# Side-chain recognition between a nanobody and a GIY-YIG nuclease family protein

Target, a GIY-YIG nuclease family protein from Bacteroidota: MINYIVYILHSEKLNRYYIGYTSNFDLRLEFHKNAPPNKYTANAEDWTLFFNLICNTKAQALSIEKHIKNMKSKVYVENLIKYPEISQKLLIKFKSDS

Starting nanobody, numbered sequentially along the chain: QVQLVESGGGLVQSGDSLRLSCTASGRSFRPLFMGWYRQAPGKRRELVADIFTNGFTLYADSVKGRFTISRDNTKDTVYLQMNSLKPEDTAVYYCNAFNLSSGKDYWGKGTQVTVSS

Here is the predicted structure of the unmutated complex.
Amino acid sequence: MINYIVYILHSEKLNRYYIGYTSNFDLRLEFHKNAPPNKYTANAEDWTLFFNLICNTKAQALSIEKHIKNMKSKVYVENLIKYPEISQKLLIKFKSDS
Amino acid sequence: QVQLVESGGGLVQSGDSLRLSCTASGRSFRPLFMGWYRQAPGKRRELVADIFTNGFTLYADSVKGRFTISRDNTKDTVYLQMNSLKPEDTAVYYCNAFNLSSGKDYWGKGTQVTVSS
């Protein structure tokens, strides 16, 4: 079974979040692809997986990824962990996307 | 230099349980994920289970419901609890850790698990 994953990485050192998308089959490959010499990971050794959301379709995952990126808000990102109902609302809002 | 040391392998009977452990040592080592691969004779090394820093886990379909991966960040140790072992689980089990900032995988030397009928 292939699930689609929206993920967020966090570096405390850089005080930065990185938002991405991948399939569960490709999650390890996605992180290898984003490793150095990739620019966003090169300046910190403390990147952790902060958040992940399993989506039912690729279109749903891409729409949610784009939505989170467009918020451009660390507070919104942090609230994804603090308030799990936000994730459920996103899954519902983008359920019919294609 | 990062070292991964596995333990817990052995010879057991079908239906038995084993617990593998892997301890990472080395300065400034913060793997994004750690996990286990296995390789049977004449086969490719295959993913068994992964665990990420936030506790998210991935399992191969062949081990779901029987194997459980867990992580103790205070000891830099990952565990694989293997229940209901089958002869098909016979392999060398390798600990793996991935460091995102270096893009580098680290591998242990492996521990043999043999399951007899």
């Amino acid at each position: 079974m292939i699930n689609y994953i929206v993920y967020i990485l966090h570096s405390e050192k850089l005080n930065r979040y990185y938002i991405g998308y991948t399939s569960n089959f490709d999650l390890r490959l996605e992180f290898h692809k984003n490793a150095p010499p990739n620019k966003y990971t090169a300046n910190a050794e403390d990147w952790t997986l902060f958040f992940n959301l399993i989506c039912n379709t690729k279109a749903q995952a891409l729409s949610i990824e784009k939505h989170i990126k467009n918020m451009k808000s660390k507070v919104y990102v942090e609230n994804l962990i603090k308030y799990p109902e936000i994730s459920q609302k996103l899954l519902i809002k983008f359920k019919s996307d294609s | 230099q990062v070292q991964l040391v596995e333990s817990g392998g052995g010879l057991v009977q079908s239906g038995d349980s084993l617990r593998l452990s892997c301890t990472a040592s080395g300065r400034s080592f913060r793997p994004l994920f750690m996990g286990w691969y296995r390789q049977a004779p004449g086969k490719r090394r295959e993913l068994v289970a992964d665990i990420f820093t936030n506790g998210f886990t991935l399992y191969a379909d062949s081990v779901k419901g029987r194997f459980t991966i867990s992580r103790d960040n205070t000891k830099d140790t990952v565990y694989l609890q293997m229940n209901s072992l089958k002869p098909e689980d016979t392999a060398v089990y390798y600990c793996n850790a991935f460091n995102l900032s270096s893009g580098k995988d680290y591998w242990g030397k492996g521990t043999q698990v043999t399951v007899s009928s």

All structures and binding effects here are computed rather than measured, and may be mistaken.

Variant 1. Asp50→Glu in CDR2 and Asn99→His in CDR3 together rank worse than the starting design, which is the first baseline. Binder Asp50 forms a salt bridge with target Arg28, while Asn99 has no stable partner. Glutamate keeps the charge but carries it one carbon farther out, which may spoil the pairing. The variant yields no reliable bound structure in which to check this.

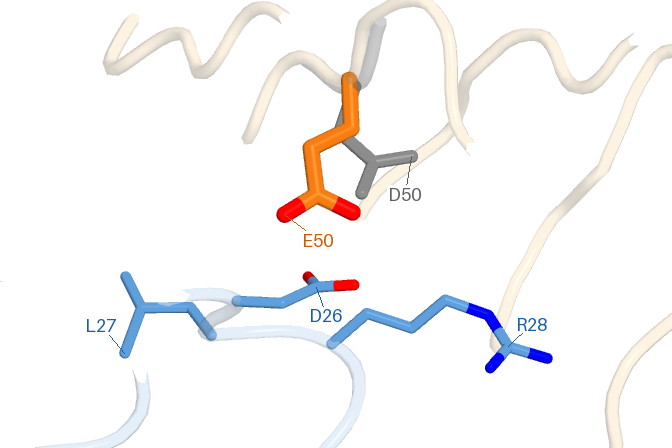
Asp50→Glu beside target Asp26, Leu27 and Arg28, with the old side chain gray, the new one orange and target residues blue. Each close-up shows one of several predicted models, with close polar atoms joined by dashes; the discussion ignores those that don't recur across predictions.

Variant 2. Phe56→Ile in CDR2, with Gly103→Asp and Asp105→Asn in CDR3, is predicted to be strongly deleterious. In the baseline, Phe56 rests against target Leu27 and Asn52, Gly103 grazes target Ala35 and Pro36, and Asp105 hydrogen-bonds to target His32. The variant cannot be placed with confidence. Losing a ring, stiffening the loop and relocating a negative charge could each contribute.

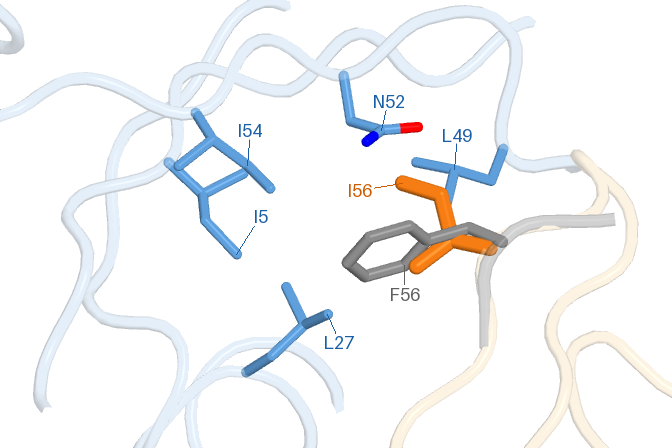
Phe56→Ile, overlaid on the baseline pose, near target Leu27, Leu49, Asn52 and Ile54.

Variant 3. With Leu32→Asp in CDR1, Phe52→Asp in CDR2 and Leu100→Ile in CDR3, predicted affinity decreases sharply. All three original side chains touch target Phe31; Leu32 and Phe52 also meet target Leu49, and Leu100 reaches target Trp47. No dependable pose emerges. Carboxylates are costly to strip of water and gain little from a nonpolar surface, so the aspartates are plausible causes.

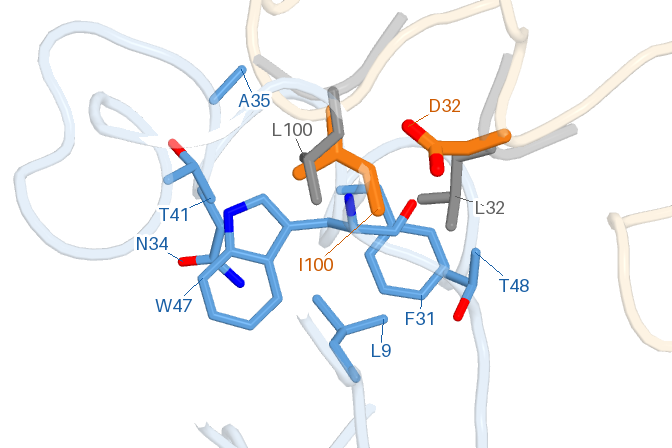
Leu100→Ile and Leu32→Asp, overlaid on the baseline pose, around target Phe31, Trp47 and Thr48.

Variant 4. Leu32→Phe and Phe33→Ile in CDR1, combined with Leu100→Asp, rank far worse. The baseline's Phe33 lies against target Arg28 and His32, both good partners for an aromatic face. The variant removes that ring, adds bulk at position 32 and puts a charge where Leu100 meets target Phe31 and Trp47. Its binding mode is unresolved, and the effects cannot be separated.

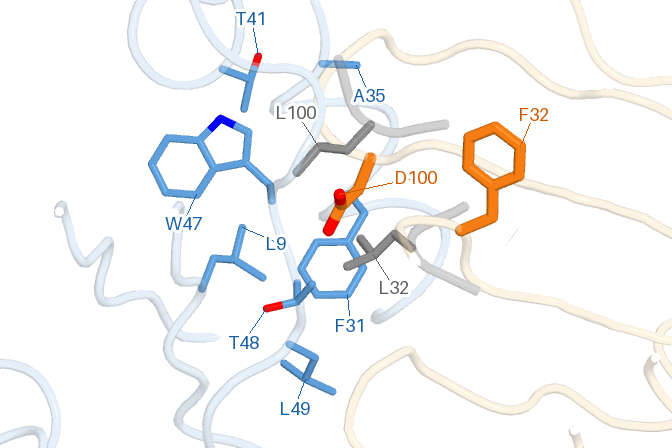
Leu100→Asp and Leu32→Phe, overlaid on the baseline pose, near target Phe31, Trp47 and Leu49.

Variant 5. Asn99→His alone is predicted to be neutral, and the baseline stands. Unlike the asparagine, the histidine touches target Glu45 and hydrogen-bonds to its backbone. An exposed hydrogen bond may simply replace one made to water. The result also points to Asp50→Glu as the likelier liability in variant 1.

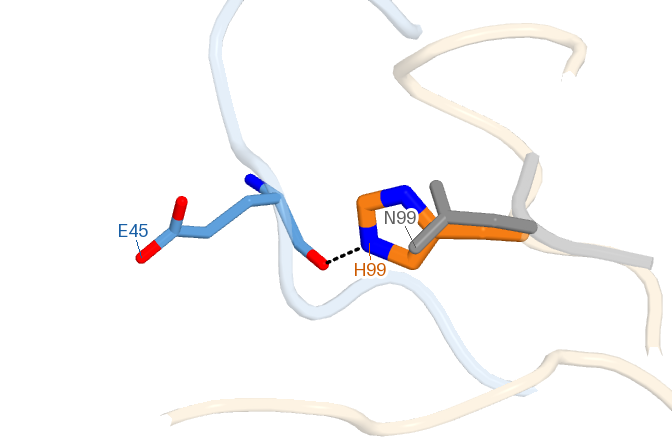
Asn99→His beside target Glu45.

Variant 6. Phe56→Tyr together with Ser101→Asn in CDR3 is expected to enhance affinity. Tyr56 preserves the ring's contacts with target Leu27 and Asn52, while Asn101 extends the serine's contact with target Glu45 to Ala44. Binder Arg30 also moves from target Asp46 to Thr48. Slightly broader coverage may explain the gain, though neither substitution can be credited alone. Both enter the baseline.

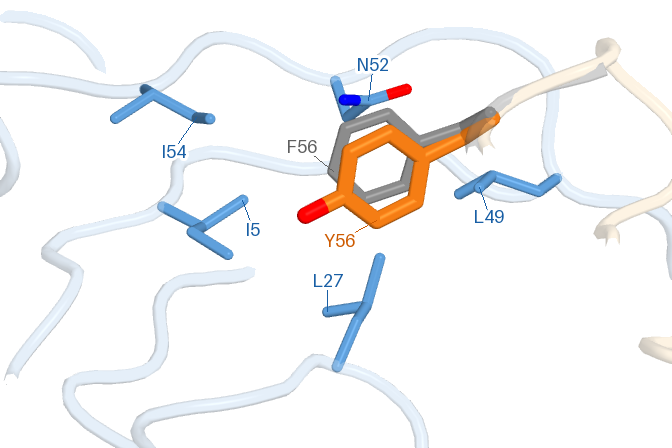
Phe56→Tyr near target Leu27, Leu49, Asn52 and Ile54.

Variant 7. Thr53→Ala and Tyr56→Pro in CDR2, plus Leu100→Met, are expected to hurt badly. Binder Thr53 touches target Thr48 and hydrogen-bonds to the backbone of target Leu49, on a strand. Alanine has no hydroxyl to offer, proline removes the ring at 56 and constrains the backbone, and methionine is more flexible than leucine. With no credible pose, a disturbed CDR2 is only an inference.

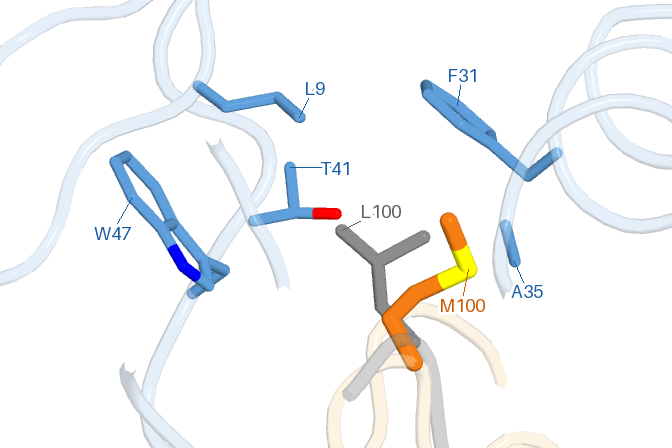
Leu100→Met, overlaid on the baseline pose, near target Phe31, Thr41 and Trp47.

Variant 8. Pairing Phe52→Tyr with Asn99→His ranks worse. Tyr52 retains contacts with target Leu27, Phe31 and Leu49, but exchanges packing against target Arg28 for a hydrogen bond to its backbone. His99 only brushes target Glu45. Binder Asn96 and Asn101 gain hydrogen bonds to target Arg28 and the Ala44 backbone, respectively. These contacts do not readily explain the decline.

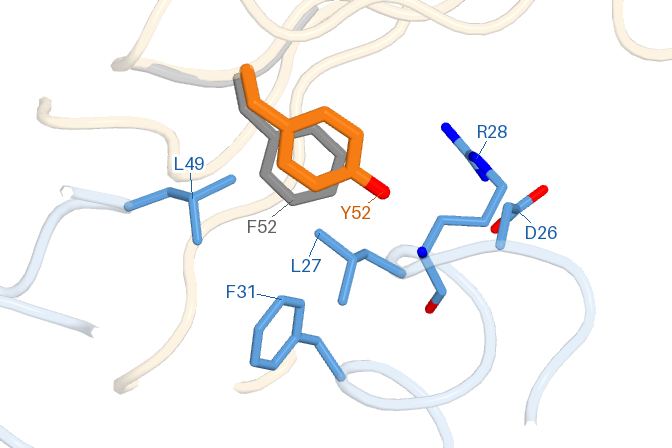
Phe52→Tyr among target Leu27, Arg28, Phe31 and Leu49.

Variant 9. Ser28→Asp and Pro31→Ile in CDR1, together with Phe52→Tyr, rank better. The nanobody shifts on the target, and Tyr52 now hydrogen-bonds to target Asp26 and the Leu27 backbone while staying against Leu49. Ile31 reaches target Thr48, where the proline had no steady contact; Asp28 gives up the serine's faint touch on target Glu45.

In the new pose, binder Phe33 meets target Leu49, Tyr56 meets target Ile54, and Leu58 meets target Phe25. Binder Arg30 and Leu32 leave target Thr48, and Leu32 also leaves target Phe31. Comparison with variant 8 suggests that the value of Tyr52 depends on its surroundings. All three substitutions are carried forward.

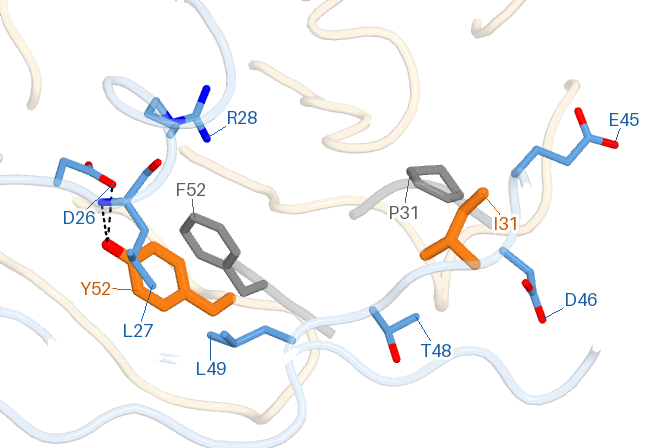
Phe52→Tyr and Pro31→Ile with target Asp26, Leu27, Thr48 and Leu49.

Variant 10. Predicted affinity decreases steeply with Ile31→Phe, Tyr56→Leu and Asn101→Ser. Binder Phe31 still contacts target Thr48, although Leu100 no longer does. Ser101 keeps the asparagine's hydrogen bonds to the backbone of target Glu45 and Trp47, but loses its packing against Trp47. Leu56 scarcely reaches target Asn52 and loses target Ile54, suggesting that leucine cannot cover the strand as tyrosine does.

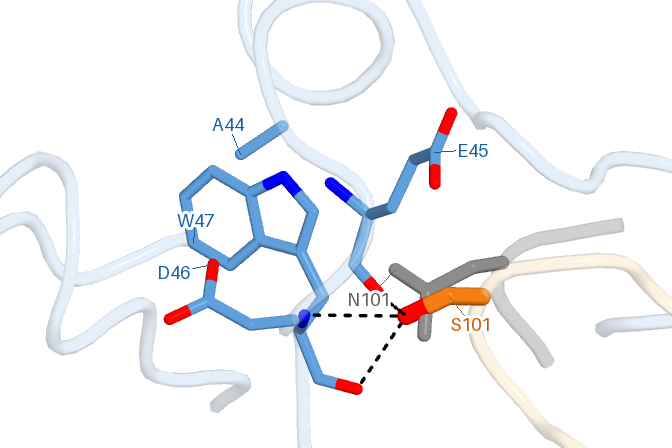
Asn101→Ser beside target Ala44, Glu45, Asp46 and Trp47.

Variant 11. The single CDR2 substitution Asn54→Ser is predicted to be highly deleterious. Binder Asn54 lies against target Leu49 and hydrogen-bonds to target Asn52. The variant has no well-defined pose. Serine is polar too, but is probably too short to span the same gap, and it may also alter the CDR2 turn.

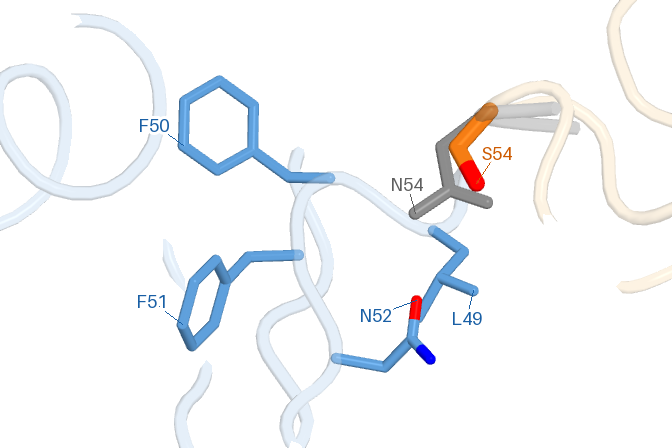
Asn54→Ser, overlaid on the baseline pose, along target Leu49, Phe50, Phe51 and Asn52.

Variant 12. Asn101→Ser on its own is predicted to be beneficial. The serine remains against target Glu45 and Trp47 and keeps the Trp47 backbone hydrogen bond, while bonding to the backbone of Ala44 in place of Glu45. Binder Tyr37, in the framework, gains a hydrogen bond to target Arg28. Thr53 takes over from Leu100 against target Thr48, and the Gly103 backbone releases target His32.

A compact hydroxyl may fit this target loop better in the shifted pose. The reversion joins the baseline, and it implies that the loss in variant 10 involves position 31 or 56.

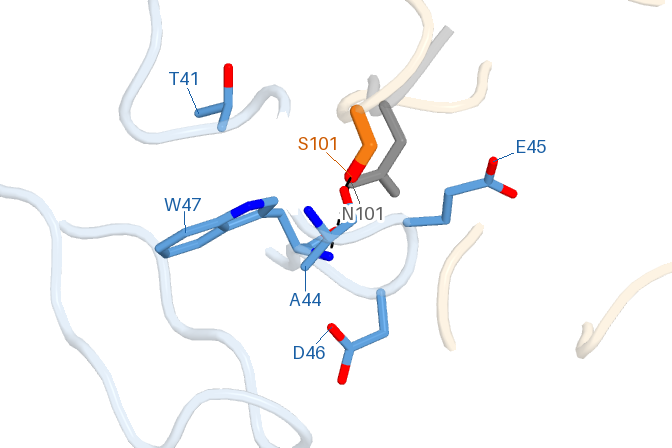
Asn101→Ser near target Thr41, Ala44, Glu45 and Trp47.

Variant 13. Tyr52→Ile, Asn54→Gln and Ser101→Arg are together expected to reduce affinity greatly. Isoleucine cannot reproduce the tyrosine's hydrogen bonds to target Asp26 and Leu27. Glutamine lengthens the amide that meets target Asn52, and arginine is bulky for a site against the target's backbone. Any of these could account for the loss, as the complex cannot be modelled confidently.

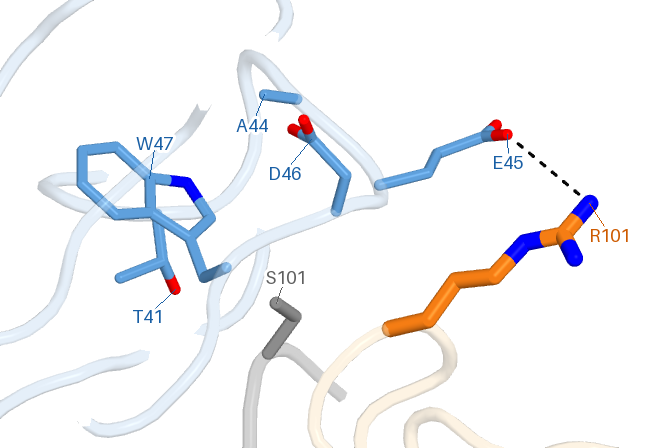
Ser101→Arg near target Ala44, Glu45, Asp46 and Trp47.

Variant 14. The combination of Arg27→Thr in CDR1, Phe33→Val and Asp105→Leu ranks much worse. In the baseline, binder Arg27 forms a salt bridge with target Glu45. Asp105 forms another with target Arg28 and hydrogen-bonds to target His32, while Phe33 lies against target Arg28 and Leu49. No trustworthy pose remains, consistent with removing complementary charges and an aromatic surface at once.

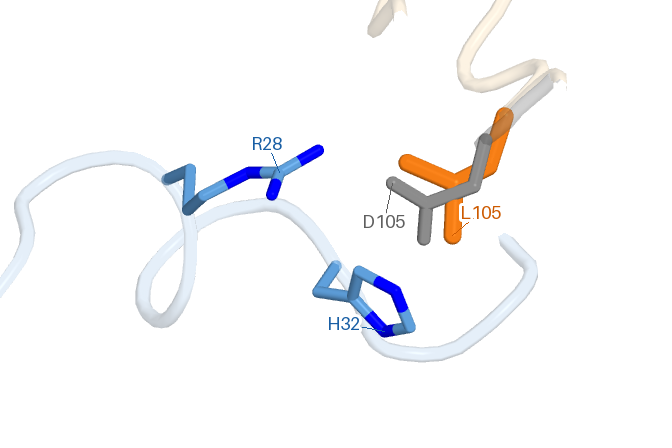
Asp105→Leu, overlaid on the baseline pose, beside target Arg28 and His32.

Variant 15. Ser102→Arg in CDR3 is expected to hurt. The serine has no lasting target contact, whereas the arginine forms a salt bridge with target Glu45; meanwhile, binder Tyr37 loses its hydrogen bond to target Arg28. Because Glu45 already pairs with binder Arg27 in the baseline, another positive partner may add too little to offset the disturbance.

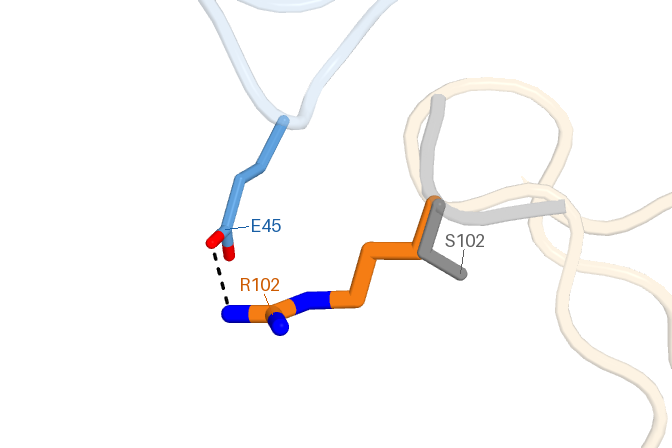
Ser102→Arg beside target Glu45.

Variant 16. When Asp50→Gln accompanies Phe98→Leu in CDR3, predicted affinity decreases markedly. Gln50 replaces an unfavorable like-charge approach to target Asp26 with a hydrogen bond, but surrenders the salt bridge and merely rests against target Arg28. Leu98 keeps target Arg28 and His32 yet loses target Phe31, which binder Phe33 now touches. Relieving the repulsion apparently does not repay the lost charge pair, the lost ring, or both.

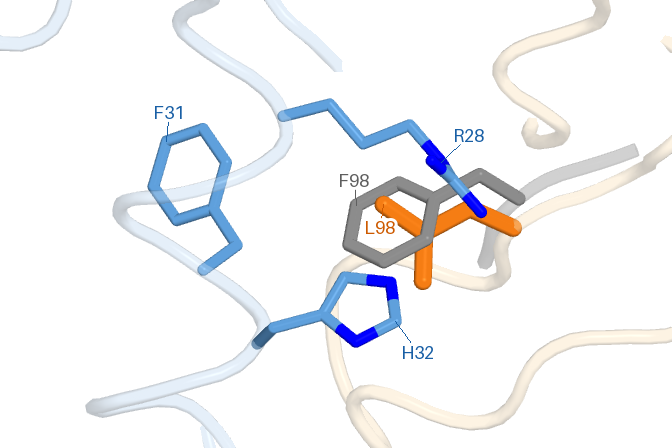
Phe98→Leu against target Arg28, Phe31 and His32.

Variant 17. Leu58→His in CDR2 with Asp105→Gln is predicted to be severely deleterious. Histidine brings polarity to the site where Leu58 meets target Phe25 and Asp26. Glutamine could still hydrogen-bond, but cannot supply the aspartate's charge to target Arg28. The binding geometry is uncertain, and either substitution could be responsible.

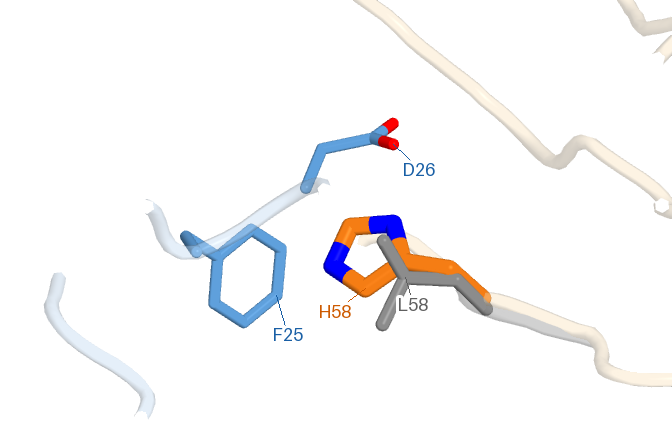
Leu58→His, overlaid on the baseline pose, near target Phe25 and Asp26.

Variant 18. Leu58→Asn alone ranks far worse. Asparagine resembles leucine in size and branching, but presents a polar amide where the leucine lies against target Phe25 and Asp26. No convincing pose results. Together with variant 17, this suggests that the position needs a nonpolar surface to meet the target's ring.

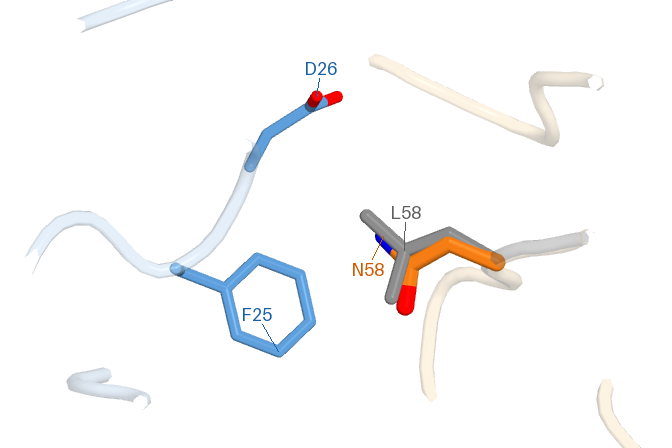
Leu58→Asn, overlaid on the baseline pose, near target Phe25 and Asp26.

The best design overall is variant 12, which ranks far better than the start and has a moderately confident predicted interface. It carries Ser28→Asp, Pro31→Ile, Phe52→Tyr and Phe56→Tyr, with position 101 restored to serine.

Final nanobody: QVQLVESGGGLVQSGDSLRLSCTASGRDFRILFMGWYRQAPGKRRELVADIYTNGYTLYADSVKGRFTISRDNTKDTVYLQMNSLKPEDTAVYYCNAFNLSSGKDYWGKGTQVTVSS

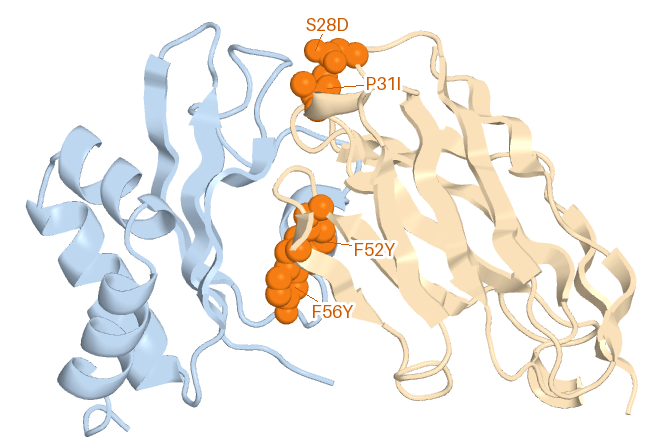
The final complex, with the target pale blue, the binder pale orange and side chains that differ from the start as orange spheres.

The predictions favor a binder that surrounds target Arg28, using carboxylates at binder positions 50 and 105, hydrogen bonds from Tyr37 and Asn96, and aromatic faces at 33 and 98. They also favor covering the target's hydrophobic residues: binder Phe98 and Leu100 against target Phe31, Tyr52 against target Leu27 and Leu49, Tyr56 against target Ile54, and Leu58 against target Phe25. Along the target strand, binder Ile31 meets Thr48, while binder Thr53 and Asn54 supply hydrogen bonds to the Leu49 backbone and Asn52. At the target's loop, binder Arg27 pairs with Glu45 and a small Ser101 engages the backbone.

Single substitutions give the clearest support to Asn54, Leu58 and Ser101; most other preferences rest on combined changes or modelled contacts. The predictions disfavor putting polar groups on the hydrophobic contacts, replacing the rings with aliphatic side chains, shortening Asn54 and neutralizing the partners of target Arg28. Extra contacts to target Glu45 from binder positions 99 or 102 bring no predicted gain.